# Reshaping a minibinder against a DUF2634 protein

The target was a DUF2634 domain-containing protein from Bacteroidales.

Target sequence: MEKENFIRALEQICSEVDIEITTLDKLDNEIVQGNIQFRNENILVKFDTEEETPLMADFNILVQQLKKIRSYYKENNYEILAHDISRQVVSDIYQQSDMTEQELKMECDTFQKNMTLKSIEIFPNGFMLIYDIKFNKKLLYVQLNTTYSIEEITIN

Starting minibinder: MMSEKEQLREKLERAKREVEESKELTEDQKRALLKLLDRAIEELERENLDDEETDYLRRRVKRMVRQVVGGDEKVKDIYEKLMEILR

A model of the two together, with the target as the first chain:
């Protein structure tokens, strides 16, 4: 399928589920990226079919996943997830052995306030949330399953 | 003939050797990738994963490899090798 026709078809699929996606670009056969408005912020979205020769139907599955995670986050669930991520990071990745409960709480609150969602990568059976951490130059990578449970967190 | 689980174990061990031997990866990239691969091997050995669960683990590993080294042109060769091993 020619790139221009593919992009137009994918934009139409997104539009059919009330997702306005802009700046679509095909990075390779299995990965397409674009921008959406998510909680009044412009974020990067990557659709990764994980298939070597994907069909448009494979991308349609990913668009449905994006619709679902966006719907999930319209309520307080975004803030709850951000809080859970912060607790895991402070406890498991940054924590030294001597942190008190009160110090832990303060570090979690501070960390949460300094997280900014930059992009979402969408897979057939999960998501990757990518945050910018304001006080350093590292990115926070959070893998979610399709029920939005955290499966892995990495800072790189 | 190897099972899905045994095939993935072999792929993870091959990927680990390639990471250890790489001269292209930074020390931080090596550490992140080895930690990821070691945890995946441990999960594979300690869980009784069926074929679907094994495939899911492989996909999770691929996703993390891509985010650690994907898009870094300085390490494109090792990235492509790792993705081929994990195919």

Every structure and outcome here came from a structural model, so take them as plausible predictions that no experiment has checked.

## Round 1: Arg63→Met and Met64→Arg

We began in the binder's third helix, where Arg63→Met and Met64→Arg gave a poorer predicted binder. Neither this variant nor the starting design could be placed reliably on the target, so no contacts explained the difference. The start remained the incumbent, our best design so far.

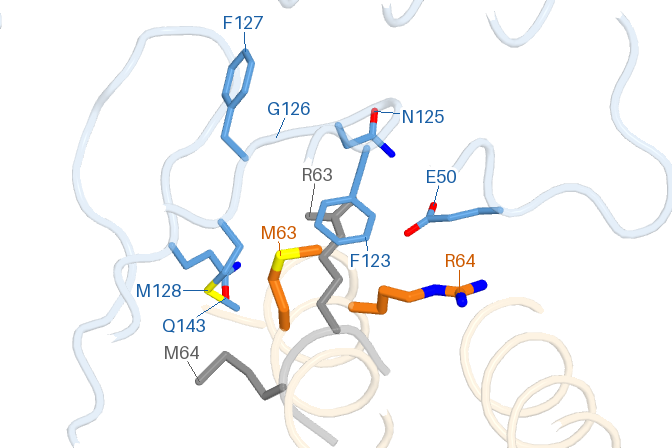
Arg63→Met and Met64→Arg near target Glu50 and Phe123, with old side chains gray, new ones orange and target residues blue. Dashes in these pictures mark polar contacts in a single prediction; some don't hold up in repeat predictions, and the text doesn't count them.

## Round 2: Arg87→Lys

At the binder's C-terminus, Arg87→Lys left predicted binding about the same. The lysine kept the positive charge and only grazed target Glu52. It was not carried forward.

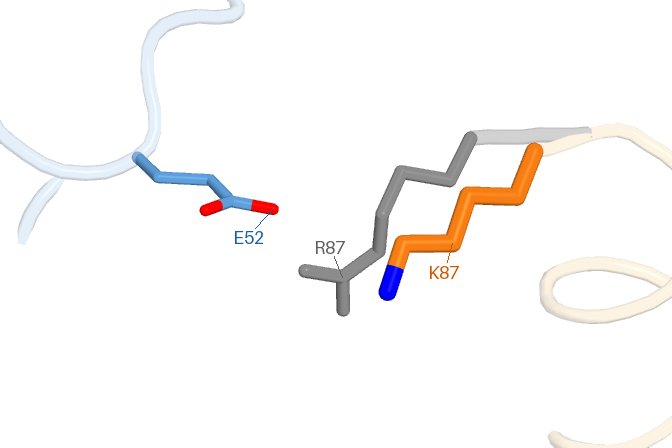
Arg87→Lys beside target Glu52.

## Round 3: Val68→Ile

Back in helix 3, Val68→Ile produced a large predicted gain and became the incumbent. With one extra carbon, the binder now had a credible position on the target. Yet the isoleucine merely brushed target Asn156, too little contact to explain so large an effect.

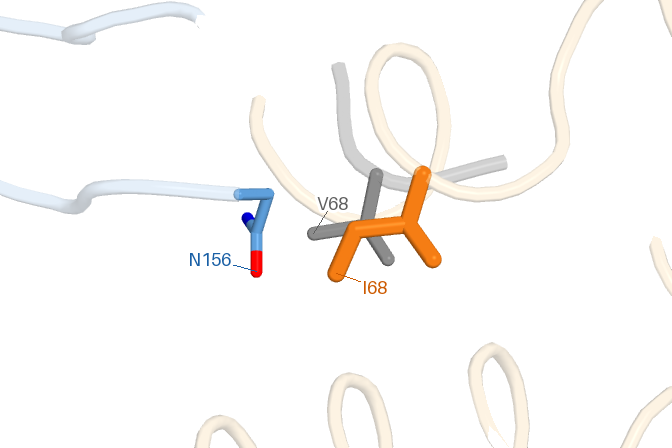
Val68→Ile beside target Asn156.

## Round 4: Arg63→Phe and Arg66→His

With Arg63→Phe and Arg66→His in helix 3, the modelled interface deteriorated sharply. Consider what those arginines had been doing. Arg63 had formed a salt bridge with target Glu50, rested against Phe123 and hydrogen-bonded to Asn125. Arg66 had paired with target Glu30 and Asp48 and touched Ile31. The variant had no dependable placement, plausibly because two positive charges had been withdrawn from an acidic patch.

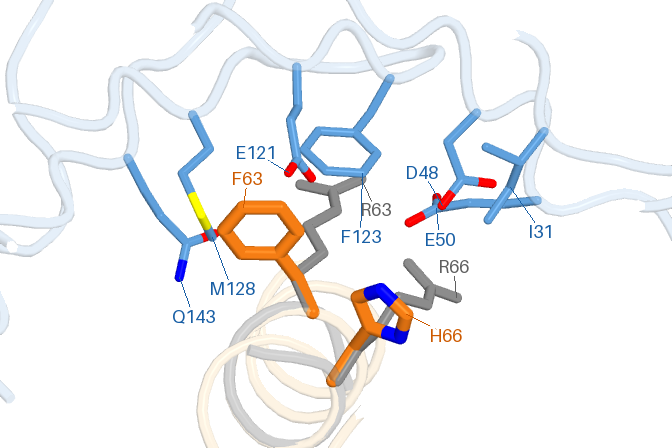
Arg63→Phe and Arg66→His, overlaid on the earlier pose, near target Asp48, Glu50 and Phe123.

## Round 5: Asp28→Ser

In helix 2, Asp28→Ser made no appreciable difference to the prediction. Neither side chain kept steady contact with the target, which probably explained the indifference. The incumbent stayed.

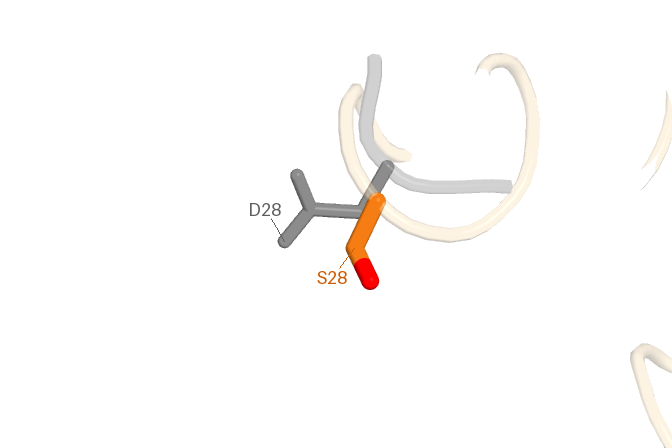
Asp28→Ser, with no target residue near enough to draw.

## Round 6: Arg63→Glu and Arg87→Ala

Together, Arg63→Glu and Arg87→Ala were predicted to destabilize the complex greatly. The arginines had formed salt bridges with target Glu50 and Glu52, respectively, and the variant lost its defined position. An acid facing Glu50 would likely be repelled, although this pair could not tell us each substitution's share.

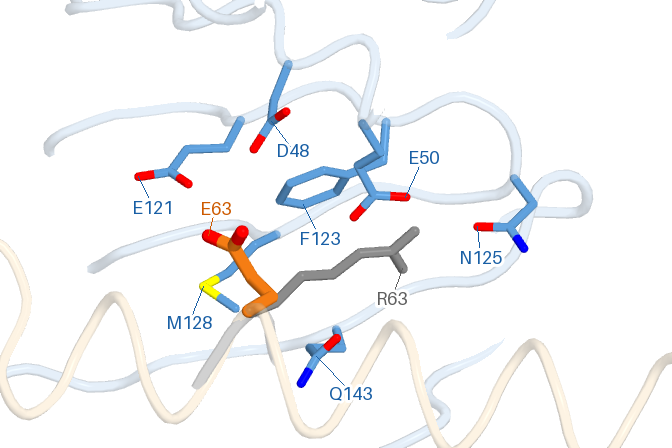
Arg63→Glu, overlaid on the earlier pose, near target Glu50, Phe123 and Asn125.

## Round 7: Met64→Val

Met64→Val, in helix 3, made a better predicted binder and was kept. Methionine had lain against target Met128, Tyr141 and Thr154, whereas valine reached only Thr154.

Why might a smaller residue help? Look at the rest of the binder. Ala32 now met target Asn156, and Leu36 met target Glu152. Arg60 traded its salt bridge with Glu152 for a hydrogen bond to the backbone of target Glu151, while Arg87 let go of target Glu52. The compact valine may have let the helices settle differently against the target's strands.

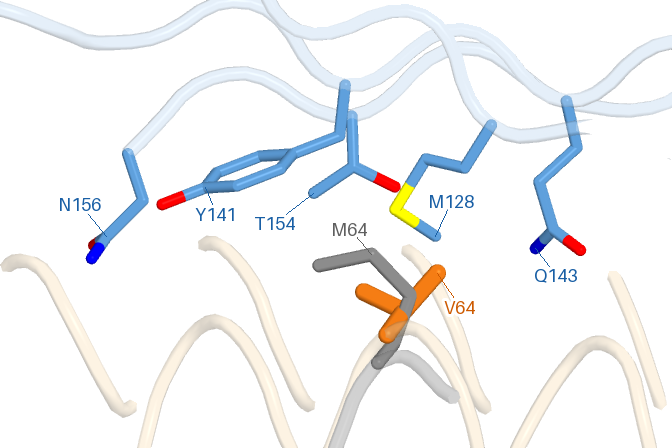
Met64→Val near target Met128, Tyr141 and Thr154.

## Round 8: Arg63→Lys

Next came Arg63→Lys, a large predicted loss. The arginine had engaged target Glu50, Phe123, Asn125 and by now Gln143, but with lysine the binder's placement became uncertain. Charge alone was evidently insufficient. Arginine's flat guanidinium group can pack and donate hydrogen bonds in several directions at once, and this site probably needed that.

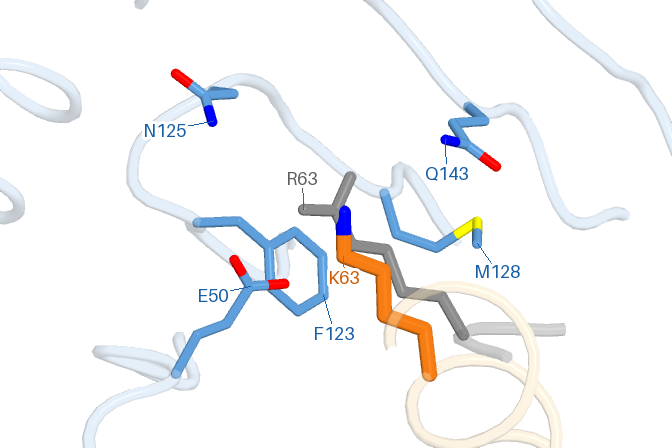
Arg63→Lys among target Glu50, Phe123, Asn125 and Gln143.

## Round 9: Arg39→Val and Ile68→Thr

Combining Arg39→Val in helix 2 with Ile68→Thr in helix 3 yielded a far poorer predicted binder. Arg39 had made a salt bridge to target Glu152 and a hydrogen bond to the backbone of Ile153, while Ile68 had leaned on target Asn156. Valine's side chain could make neither polar link, and threonine offered less hydrophobic surface. Either change might explain why no reliable binding mode emerged.

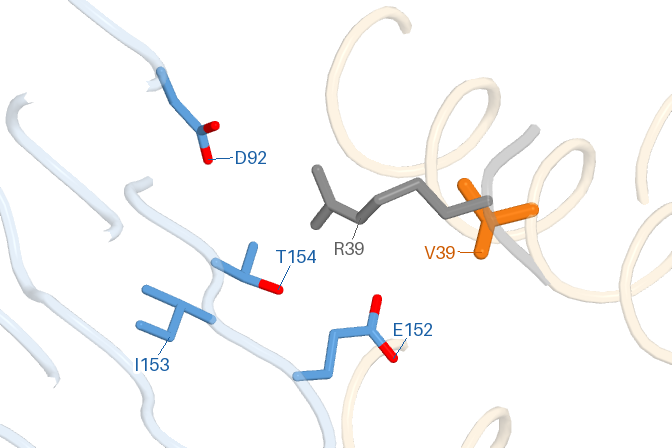
Arg39→Val near target Glu152, Ile153 and Thr154.

## Round 10: Leu36→Phe and Arg60→Lys

After Leu36→Phe in helix 2 and Arg60→Lys in helix 3, the modelled interface deteriorated severely. Leu36 had packed against target Glu152, and Arg60 had held target Gln143 and Glu151 through packing and hydrogen bonds. The variant could not be positioned with confidence. A crowding ring or a shorter basic side chain could have been responsible.

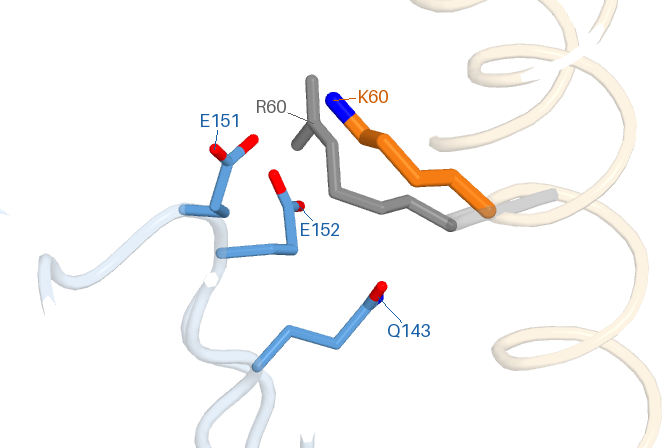
Arg60→Lys near target Gln143, Glu151 and Glu152.

## Round 11: Arg60→Ser and Val64→Ser

Two substitutions a helical turn apart, Arg60→Ser and Val64→Ser, brought a large predicted loss. Both serines hydrogen-bonded to target Gln143, and the binder's Gln67 gained a backbone hydrogen bond to target Asn156. But the old side chains' packing on target Gln143, Glu151 and Thr154 vanished. Binder Ala32 and Ile68 also left Asn156, and Arg39 lost its bond to target Ile153. The new hydrogen bonds apparently could not repay the lost fit.

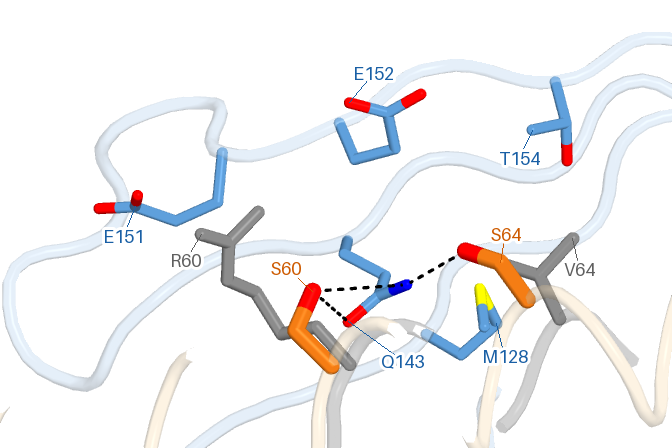
Arg60→Ser and Val64→Ser near target Gln143, Glu151 and Thr154.

## Round 12: Ala32→Ile and Arg66→Glu

Ala32→Ile in helix 2, together with Arg66→Glu in helix 3, was predicted to destabilize the complex strongly. Alanine had sat against target Asn156, and arginine had paired with target Asp48. No trustworthy placement remained, perhaps through added bulk at the first site, charge repulsion at the second, or both.

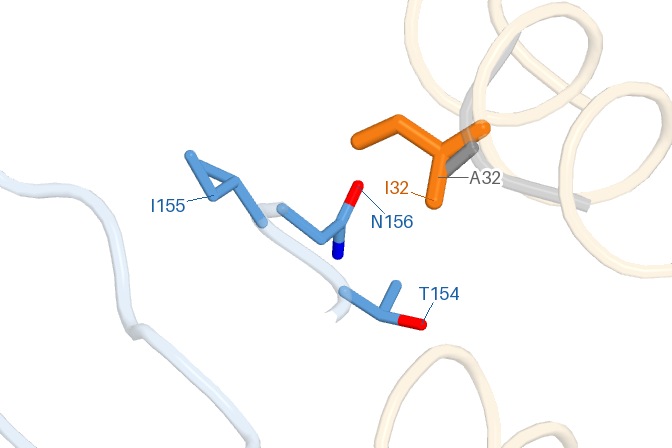
Ala32→Ile, overlaid on the earlier pose, near target Thr154, Ile155 and Asn156.

## Round 13: Gln67→Ala and Gly71→Lys

With Gln67→Ala in helix 3 and Gly71→Lys in the following loop, the modelled interface improved, and both entered the incumbent. Glutamine had hydrogen-bonded to target Glu121 and touched Met128 and Tyr141. Alanine kept only Tyr141, which the binder's Ile68 now reached too.

Gly71 had lacked a steady partner, and its replacement put a positive charge near target Lys46, hardly an obvious benefit. Closer packing around Tyr141 may have helped, but neither substitution was tested alone.

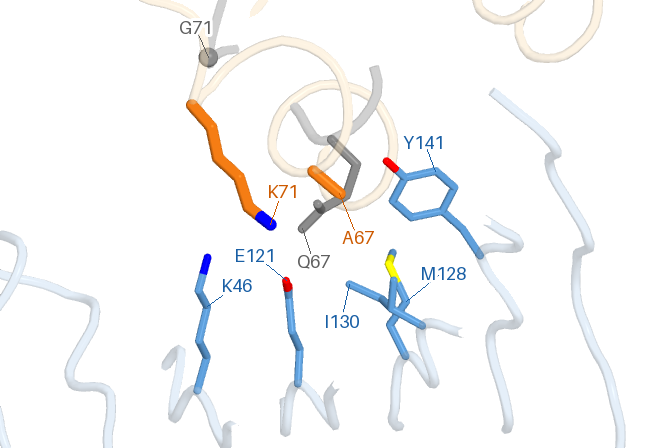
Gln67→Ala and Gly71→Lys near target Lys46, Glu121 and Tyr141.

## Round 14: Arg60→Lys

Arg60→Lys returned on its own, and predicted binding was essentially unchanged. Lysine preserved the packing and backbone hydrogen bond with target Gln143, and replaced arginine's contacts to target Glu151 with a salt bridge. Binder Lys71 also no longer sat close to target Lys46. The incumbent kept its arginine.

Now think back to round 10. This result cast suspicion on Leu36→Phe, although the incumbent had changed in between.

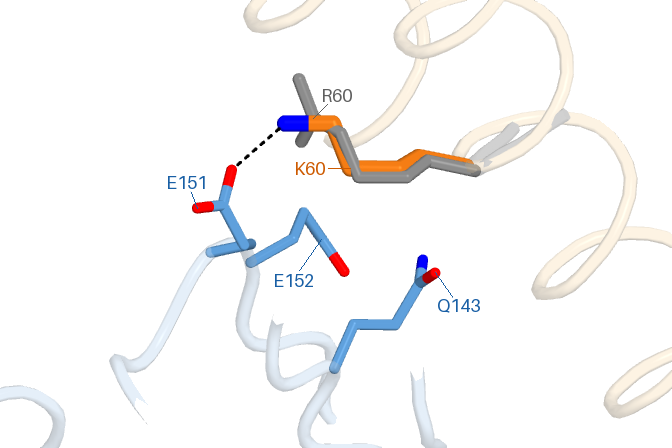
Arg60→Lys beside target Gln143, Glu151 and Glu152.

## Round 15: Arg60→Thr

At the same position, Arg60→Thr made a far poorer predicted binder. Threonine still touched target Gln143, but the hydrogen bond to it and all contact with target Glu151 disappeared. Binder Arg63 lost its packing on Gln143 as well. The site seemed to want the reach and charge that arginine and lysine shared.

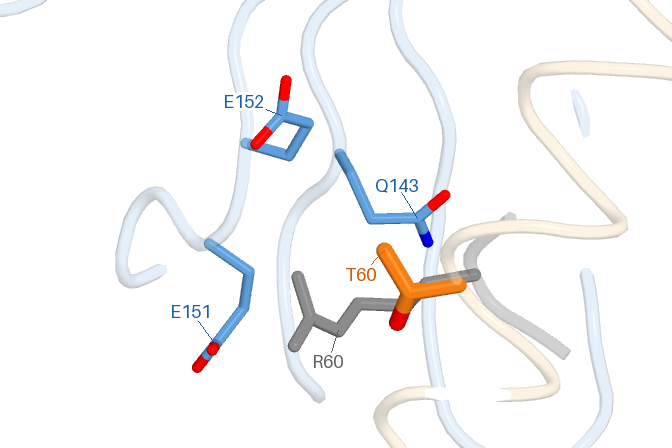
Arg60→Thr near target Gln143, Glu151 and Glu152.

## Round 16: Arg63→Tyr

Arg63→Tyr led to a large predicted loss. The arginine's network around target Glu50 was gone, and the binder adopted a different pose. There, tyrosine lay against target Tyr94, Met99, Glu103 and Glu107, hydrogen-bonded to Glu107 and made a backbone-to-backbone bond with Asp98. Those contacts probably reflected the loss of an anchor at the original site.

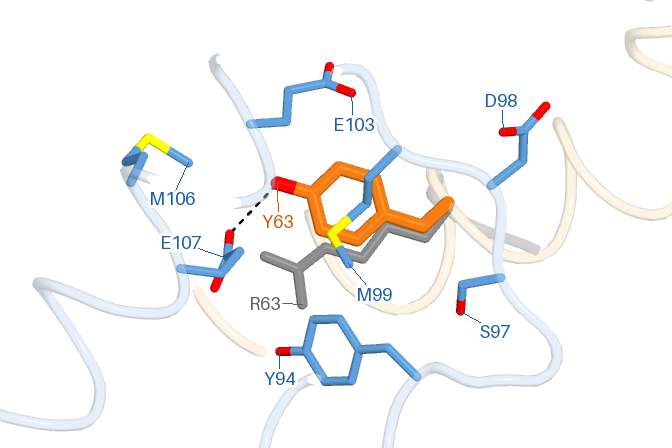
Arg63→Tyr, with the old binder overlaid on the new pose, near target Tyr94, Met99 and Glu107.

## Round 17: Gln29→Glu

In helix 2, Gln29→Glu brought neither a clear predicted gain nor a loss. Both side chains only skimmed target Asn156. Binder Arg60 picked up a salt bridge with target Glu151, to no evident benefit, and the incumbent stood.

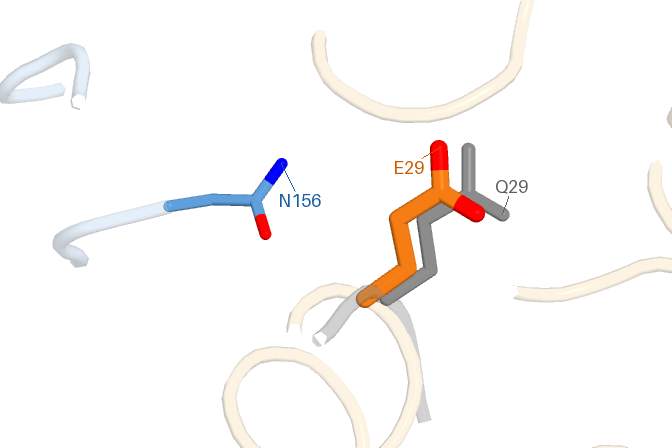
Gln29→Glu beside target Asn156.

## What the target wanted

The best design was the incumbent from round 13, a far better predicted binder than the start, with a confidently modelled interface. It carried Met64→Val, Gln67→Ala, Val68→Ile and Gly71→Lys.

Final sequence: MMSEKEQLREKLERAKREVEESKELTEDQKRALLKLLDRAIEELERENLDDEETDYLRRRVKRVVRAIVGKDEKVKDIYEKLMEILR

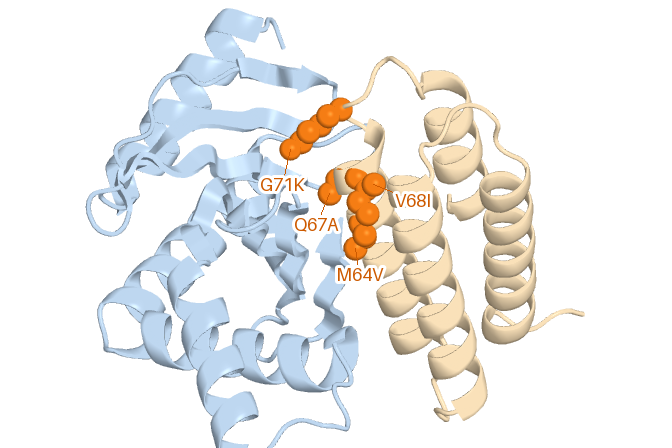
The final complex, with the target pale blue, the binder pale orange and side chains that differ from the start as orange spheres.

So what should you take away? First, the predictions favored long, basic binder side chains facing the target's acids. Position 63 wanted arginine at target Glu50, Phe123 and Asn125, and even lysine fell far short. Position 60 accepted arginine or lysine against target Gln143 and Glu151. Arg39, facing target Glu152, and Arg66, facing target Glu30 and Asp48, also looked worth keeping, though each was changed only alongside another residue.

Second, they favored compact nonpolar residues against the target's strands: binder Val64 on Thr154, Ala67 on Tyr141, and Ile68 on Tyr141 and Asn156. They argued against short polar residues at position 60 and, on the weaker evidence of paired substitutions, against polar residues at 64 and 68, an acid at 66, and extra bulk at 32 and 36.